Reshaping a minibinder against a bacterial phosphohydrolase

We start with a helical minibinder of 86 residues, set against a phosphohydrolase from Pseudomonadota. All the structures and binding changes we discuss are predictions of a computational model, not observations.

Here is the target: MPDIEETKEWVGLLHAGQVDKTGAPYITHVMGVYERLCRLFPEAGIDVRLAALLHDTVEDCDISPDDLRARGYSENTIAIVEAVTIDPSDGFTYQQRMENLAATGPLAAVQVKVCDLMDNSDPVRLAKLPPERAQSLAKRYQRALEVMRKRLSRG

And here is the starting binder: GDDDKSPLGFLKYLIADLKNIVTALASGDPKKIEDGKEDAEELAVDAKYLVDRIKDKVAAGFIVDNAPEKIEIAKLIEARAKLLAQ

This is the structural model for those sequences.
């Protein structure tokens, strides 16, 4: 099973050259999510921490769940990554996907998604976008965070 | 995550989102209708941003496959989303 440092190196390669909506290196977002998870959920086990690093690989990097399995990641890590991966063809709106994850998803996936949403909501990052886009995204992320935080309060 | 990757990927997402919003608005459920109108407002902003992003990439010398066609589709999504948000 790859460890944390091996996984950081690999996702750095997978996301190399990728930028976020503001033009910053995408690995900065990936590391921001991981660091938030470790700080906010210090009880999170190795599988959850690995999933935070991997959380956009299936969505963005032409990586399949089988590729993760072949690399030696546990089924629990893979399940968390799958739970946070958006499939736009699934018939749900963005908010419906967030509500579904909060209602029925694994607790670990909710923890990773909260960290993802918090990193995407960073005021410094949003301030780099056109004001109308920044306001729209902030509203979207806050609606999603409300349902995730409510789930976290129930366990 | 939620970050945009390519003009094509973003456009495909917006097309799917439009279909899903139309479904929510047709549901007869007051909460889904209210949320759907907010989602439509957000979709209009996303579509306008995609148009502007493609134009900026082309102006900067990047190749965007089928840029005029993608711009046209994104503008139609923006216009439809504005009507749905009303």
């Amino acid at each position: 099973m790859p460890d944390i440092e091996e996984t950081k190196e690999w996702v750095g390669l997978l996301h190399a050259g990728q930028v976020d909506k503001t033009g910053a290196p995408y690995i900065t977002h990936v590391m921001g999510v991981y660091e938030r998870l470790c700080r906010l959920f210090p009880e999170a086990g190795i599988d959850v921490r690995l999933a935070a690093l991997l959380h956009d690989t299936v969505e963005d990097c032409d990586i399949s769940p089988d590729d993760l399995r072949a690399r030696g990641y546990s089924e629990n890590t893979i399940a968390i990554v799958e739970a946070v991966t958006i499939d736009p063809s699934d018939g749900f709106t963005y908010q419906q996907r967030m509500e579904n994850l909060a209602a029925t998803g694994p607790l670990a996936a909710v923890q990773v998604k909260v960290c993802d949403l918090m990193d995407n909501s960073d005021p410094v990052r949003l301030a780099k976008l056109p004001p109308e886009r920044a306001q729209s995204l902030a509203k979207r992320y806050q609606r999603a965070l409300e349902v995730m935080r409510k789930r976290l309060s129930r366990g | 995550g939620d970050d945009d990757k390519s003009p094509l990927g973003f456009l495909k997402y917006l097309i799917a989102d439009l279909k899903n919003i139309v479904t929510a608005l047709a549901s007869g459920d007051p909460k889904k209708i209210e949320d759907g109108k907010e989602d439509a407002e957000e979709l209009a902003v996303d579509a306008k941003y995609l148009v502007d992003r493609i134009k900026d990439k082309v102006a900067a010398g990047f190749i965007v496959d089928n840029a005029p066609e993608k711009i046209e589709i994104a503008k139609l999504i923006e216009a439809r989303a504005k009507l749905l948000a009303q």

The binder meets the target in three places. Its N-terminal loop lies near the target's Tyr26, Asp56, Glu59 and Asp60. Its first helix rests along a target loop running from Pro88 to Thr93. Its second helix turns a row of acidic side chains toward the target's Arg133, Lys139, Arg140 and Arg143. Each round alters the working design, the best one so far, and is judged against it.

Round 1. We begin with E42R, in the binder's second helix, where Glu42 lies against the target's Arg140 and forms salt bridges with both Arg140 and Arg143. Predicted binding is far weaker, and we keep the starting design. The model cannot place this variant with confidence, so there are no new contacts to inspect. The likely trouble is charge reversal: a positive side chain now faces the arginines that the glutamate attracted.

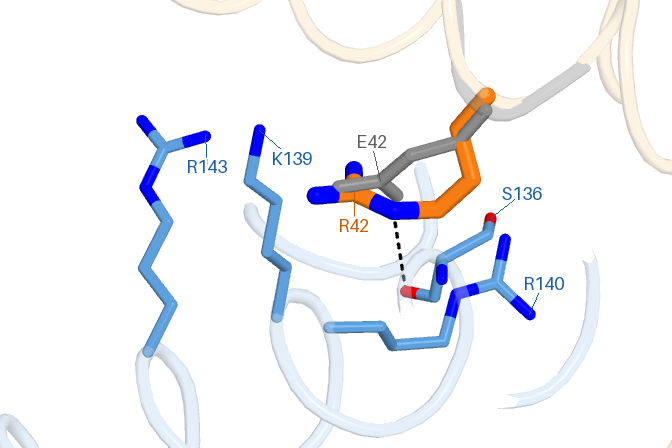
E42R near the target's Lys139, Arg140 and Arg143, with the old side chain in gray, the new one in orange and target residues in blue. Here and below, any dashes link polar atoms that lie close in one sampled model; the description keeps to bonds found in a majority of the models.

Round 2. N20D takes us to the first helix. The binder's Asn20 nestles against the target's Gly91, Phe92 and Thr93, and hydrogen-bonds to the backbone of Phe92. The substitution is predicted to destabilize the complex severely, and it is dropped. No reliable arrangement emerges. Aspartate has nearly the shape of asparagine, but it cannot donate a hydrogen bond, and its charge is probably costly so close to backbone carbonyls.

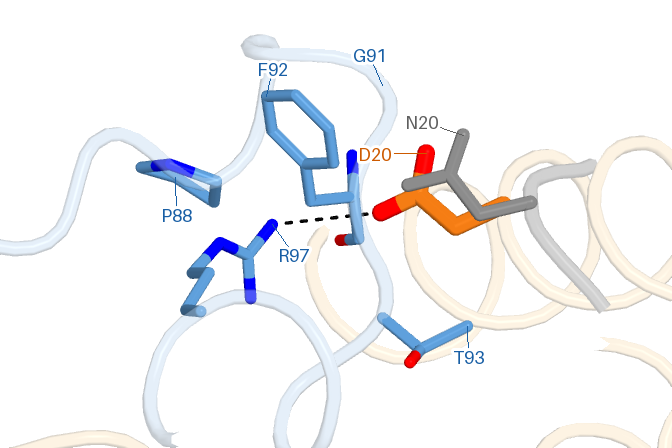
N20D beside the target's Pro88, Gly91, Phe92 and Thr93.

Round 3. Now consider Y49W, in the second helix. The binder's Tyr49 leans on the target's Arg133 and hydrogen-bonds to the backbone of Lys21. Predicted binding is essentially unchanged, so tyrosine stays. Tryptophan gives up the hydrogen bond, keeps Arg133 and also touches Pro130. In this setting, the broader ring may roughly repay the lost bond.

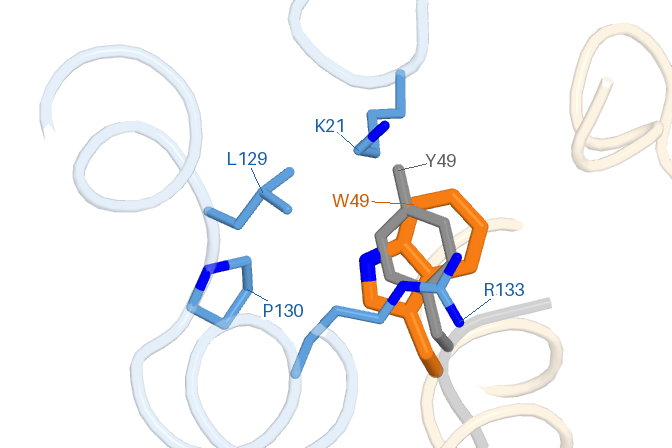
Y49W among the target's Lys21, Leu129, Pro130 and Arg133.

Round 4. Here I21L and Y49D come together. The binder's Ile21, in the first helix, only grazes the target's Thr93, while Tyr49 has its contacts with Lys21 and Arg133. The pair scores far below the working design and is set aside. The model finds no trustworthy placement. Losing the aromatic surface against Arg133 is a plausible cause, but leucine could also disturb the binder's own packing, and we cannot separate the two.

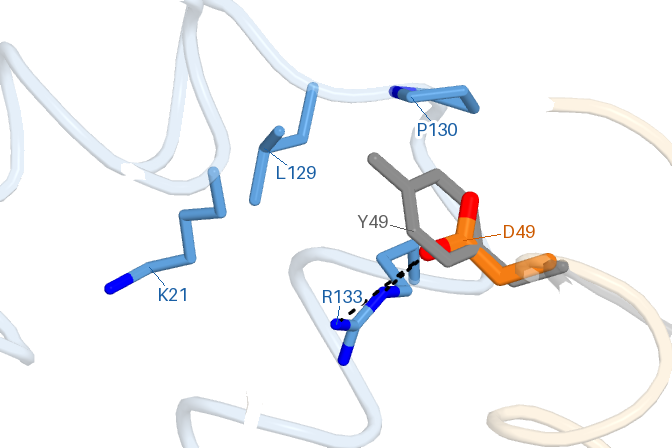
Y49D, shown with the target's Lys21, Leu129, Pro130 and Arg133.

Round 5. With A16Y we return to the first helix, where the binder's small Ala16 touches the target's Pro88. This is expected to enhance affinity, and Tyr16 enters the working design. The tyrosine covers both Pro88 and Ser89, and elsewhere the binder's Asp3 gains a salt bridge to the target's Lys21. Aromatic rings stack well on proline, so the gain probably comes from covering surface that a methyl group cannot reach.

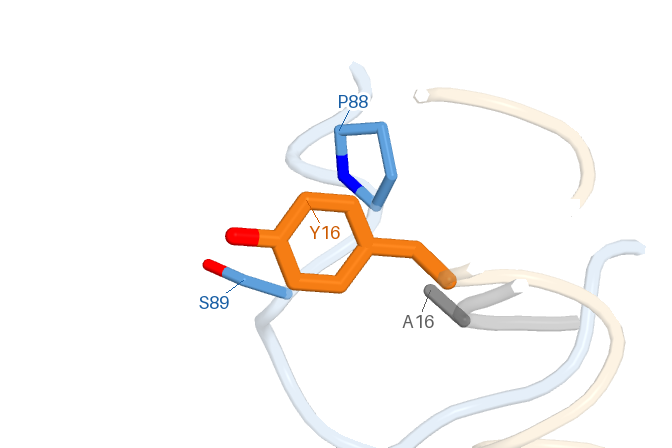
A16Y next to the target's Pro88 and Ser89.

Round 6. D39E lengthens an acidic side chain in the second helix by one carbon. The binder's Asp39 hydrogen-bonds to the target's Thr93 and pairs with Arg143. Predicted binding is stronger, and we carry Glu39 forward. It gives up Arg143 but keeps the Thr93 bond, fits against Thr93 and Gln95, and hydrogen-bonds to the backbone of Tyr94 and Gln95. The extra reach seems to let the carboxylate meet backbone NH groups at the start of a target helix, a favorable spot for negative charge. The binder's Tyr13 also picks up a hydrogen bond to the target's Glu59.

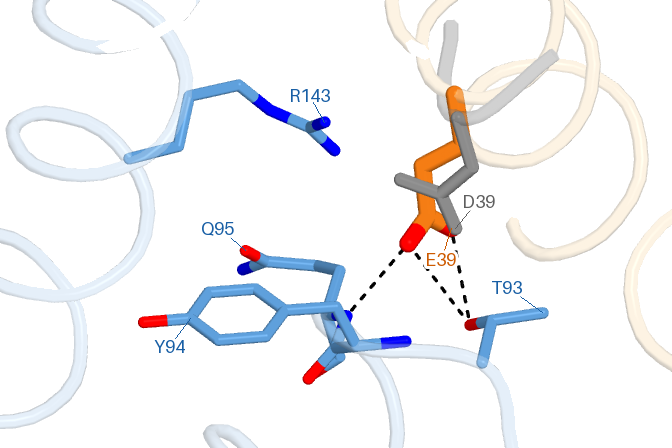
D39E with the target's Thr93, Tyr94, Gln95 and Arg143.

Round 7. K5Y falls in the N-terminal loop, where the binder's Lys5 currently forms a salt bridge with the target's Asp60. The variant scores about level with the working design, which stands. Tyrosine merely brushes Glu59, and both the salt bridge and the Tyr13 hydrogen bond disappear. Perhaps these contacts are worth little because water competes for them.

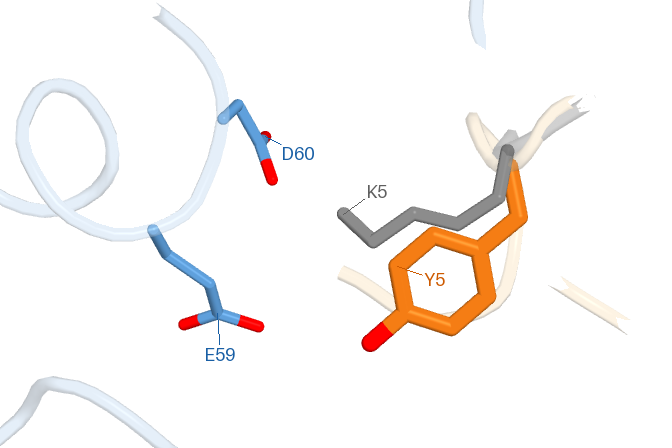
K5Y near the target's Glu59 and Asp60.

Round 8. Next is F10M, in the first helix, where the binder's Phe10 has only a glancing contact with the target's Arg133. No real change in affinity is expected, and we retain phenylalanine. Methionine touches Arg133 just as lightly, and the Tyr13 hydrogen bond is again absent. This marginal position appears to accept either hydrophobic side chain.

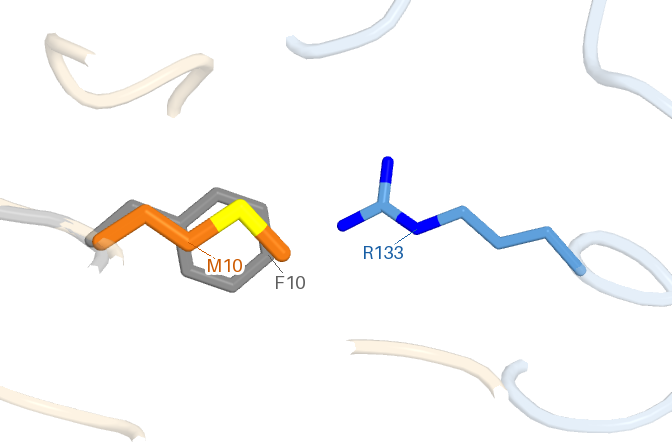
F10M and the target's Arg133.

Round 9. E38R reverses a charge in the second helix, where the binder's Glu38 is paired with the target's Arg143. Predicted binding holds about steady, and Glu38 remains. The new arginine lies against Arg143 despite their like charges, and the Tyr13 bond drops out once more. Arginines can stack on one another, which may offset the repulsion. Compare round 1: acids a single helical turn apart can differ greatly in importance.

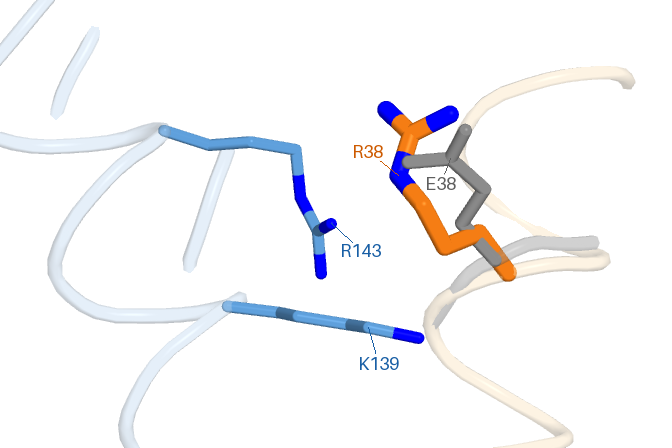
E38R beside the target's Lys139 and Arg143.

Round 10. This round combines D2Q, D3S and V45N. In the binder's loop, Asp2 touches and hydrogen-bonds to the target's Tyr141, and Asp3 rests on Lys21. In the second helix, Val45 sits against the target's Glu132, Arg133 and Ser136. Together the substitutions are expected to reduce affinity, and none is kept. The loop rearranges: Gln2 meets the target's Lys21 and Asn120, Ser3 meets Tyr26, and Asp4 bonds backbone to backbone with Val19. Asn45 hydrogen-bonds to Arg133 and still touches Ser136, but loses Glu132. A polar group may suit valine's niche poorly, though the loop changes could equally be responsible.

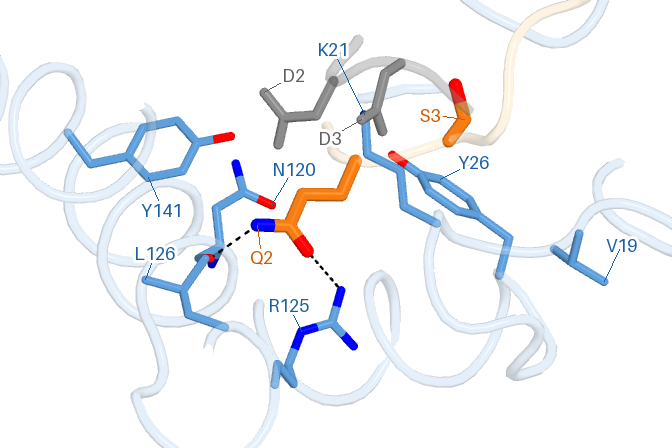
D2Q and D3S among the target's Val19, Lys21, Tyr26, Asn120 and Tyr141.

Round 11. We stay in the loop for D2N and D4E. The binder's Asp2 has its bond to the target's Tyr141, and Asp4 lies against Asp20 and Tyr26. The pair is predicted to stabilize the complex, and both join the working design. Asn2 now touches the target's Tyr26 and Asp60, bonding to Asp60 through its own backbone. Glu4 lies along Lys21 and forms a salt bridge with Arg133, while the Asp3 contact with Lys21 and the Tyr13 bond are lost. Removing a charge may ease the approach to Asp60, and a longer acid may reach Arg133 more readily, but neither substitution is tested alone.

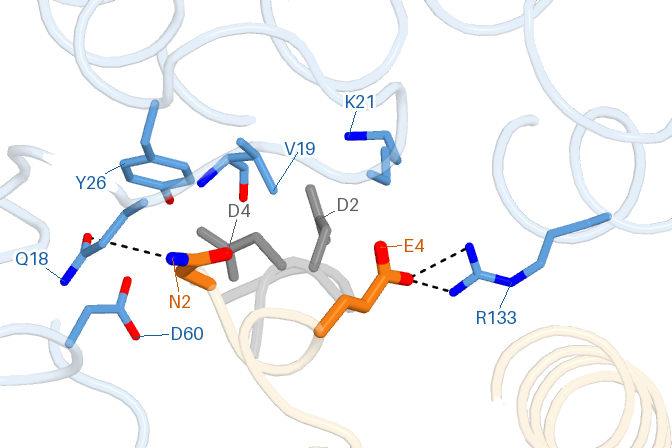
D2N and D4E, with the old binder laid onto the new pose, near the target's Lys21, Tyr26, Asp60 and Arg133.

Round 12. Now we take K5G, S6N and Y49W together. The binder's Lys5 touches the target's Gln18 and bonds to the backbone of Asp60, Ser6 has no consistent partner, and Tyr49 now rests on Pro130 and Arg133. Predicted binding is about the same, so the working design is left alone. Gly5 skims the target's Val19 and Asp20, Asn6 finds no lasting contact, and Trp49 has the same partners as tyrosine. The binder's Gly1 takes over from Asn2 at the target's Tyr26, and the Tyr13 bond returns. Small gains and losses may be cancelling.

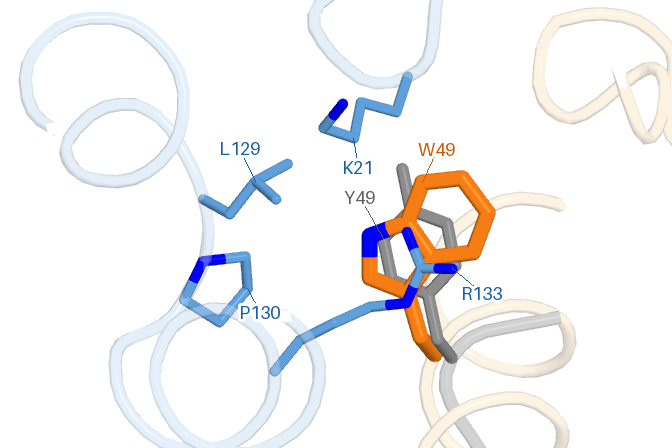
Y49W in the combined variant, with the target's Lys21, Leu129, Pro130 and Arg133.

Round 13. Y49W is then tried by itself, again replacing the binder tyrosine that rests on the target's Pro130 and Arg133. This time predicted binding is reduced, and Tyr49 stays. Tryptophan touches the same residues, but the binder's Glu4 loses its salt bridge to Arg133, while Lys5 gains one to Asp60. The bulkier ring may interfere with the Glu4 pairing, which round 3 lacked. If so, the loop substitutions of round 12 may have masked that cost.

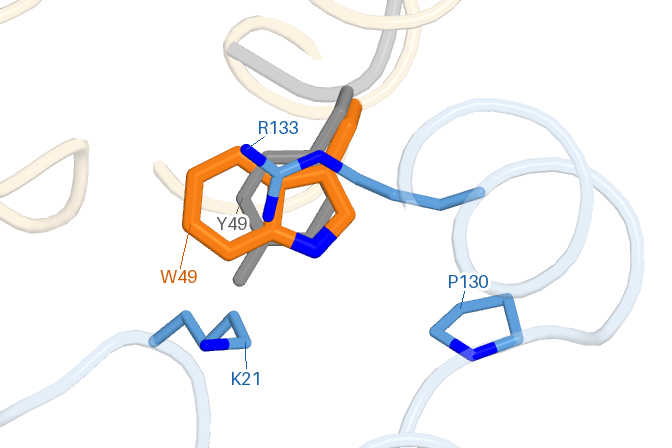
Y49W alone, near the target's Lys21, Pro130 and Arg133.

Round 14. V45G removes the binder side chain that sits against the target's Glu132, Arg133 and Ser136. The result scores far below the working design, and we keep valine. The model offers no dependable structure for the complex. Glycine probably leaves a gap against the target helix, and its flexibility may also loosen the binder's own helix.

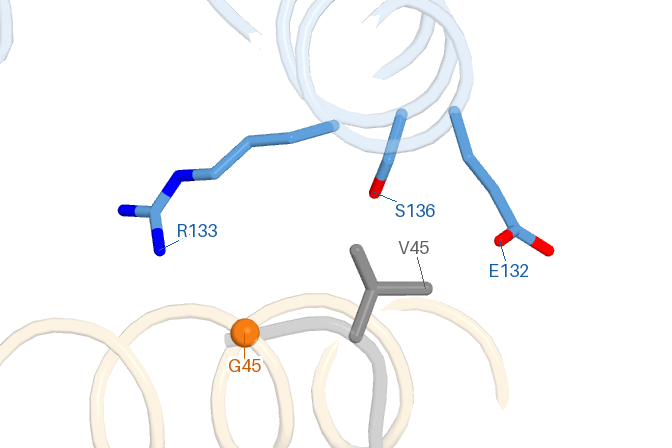
V45G facing the target's Glu132, Arg133 and Ser136.

Round 15. Here we have G1S, D35T and L83K. The binder's Gly1 makes only faint contact with the target's Tyr26, Asp56, Glu59 and Asp60. Asp35, in the second helix, lies near the like-charged Glu99 of the target, and Leu83, in the third, has no regular contact. Predicted binding is improved, and all three are adopted. Ser1 hydrogen-bonds to Glu59 and, through its backbone, to Asp56. Thr35 settles against Gln95, while Lys83 has no steady partner. The binder's Glu38 now touches the target's Lys139, and Glu41 forms a salt bridge with it. Anchoring the terminus and relieving repulsion could both help, but we cannot divide the credit.

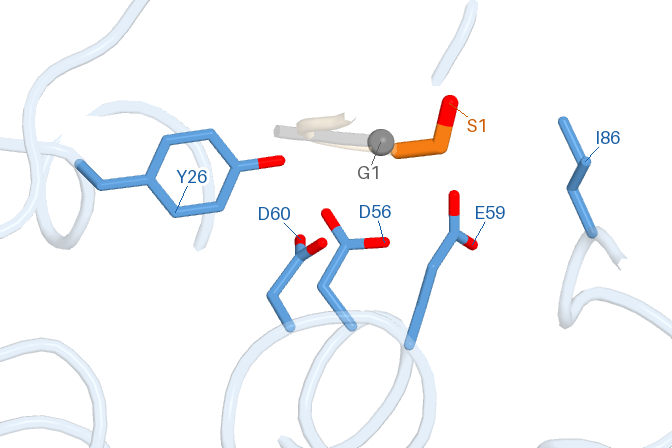
G1S among the target's Tyr26, Asp56, Glu59 and Asp60.

That leaves our best design, which carries G1S, D2N, D4E, A16Y, D35T, D39E and L83K. Its predicted binding is far stronger than that of the starting design, and its interface is modelled with confidence.

Its sequence is: SNDEKSPLGFLKYLIYDLKNIVTALASGDPKKIETGKEEAEELAVDAKYLVDRIKDKVAAGFIVDNAPEKIEIAKLIEARAKKLAQ

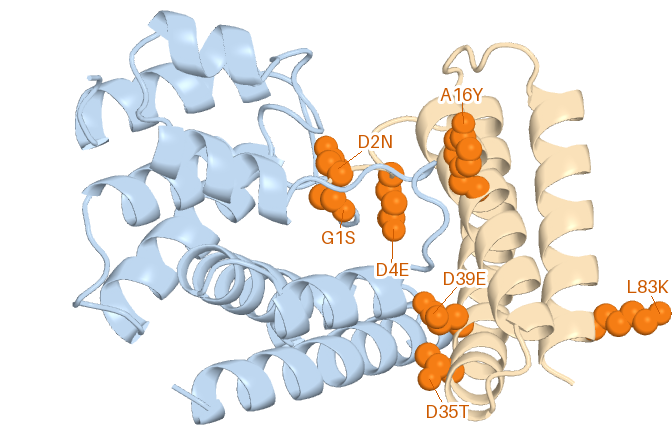
The whole final complex, with the target in pale blue, the binder in pale orange and the side chains that differ from the start as orange spheres.

So what does this target want from a binder? Along the second helix, the predictions favor an acid at binder position 42, facing the target's Arg140 and Arg143, with acids at 41 and 46 also pairing with that basic surface. They favor a compact hydrophobic side chain at 45, tyrosine at 49, and glutamate at 39 to reach the backbone of the target's Tyr94 and Gln95. Along the first helix, they favor an aromatic ring at 16 over the target's Pro88 and a neutral amide at 20 to bond with the loop backbone.

With less certainty, since these substitutions come in groups, they favor neutral polar residues at binder positions 1, 2 and 35, near the target's acids, and glutamate at 4 to meet Arg133. Positions 5, 10 and 38 tolerate the replacements tried. The predictions argue against arginine at 42, aspartate at 20 and glycine at 45, and they give no reason to enlarge Tyr49 to tryptophan.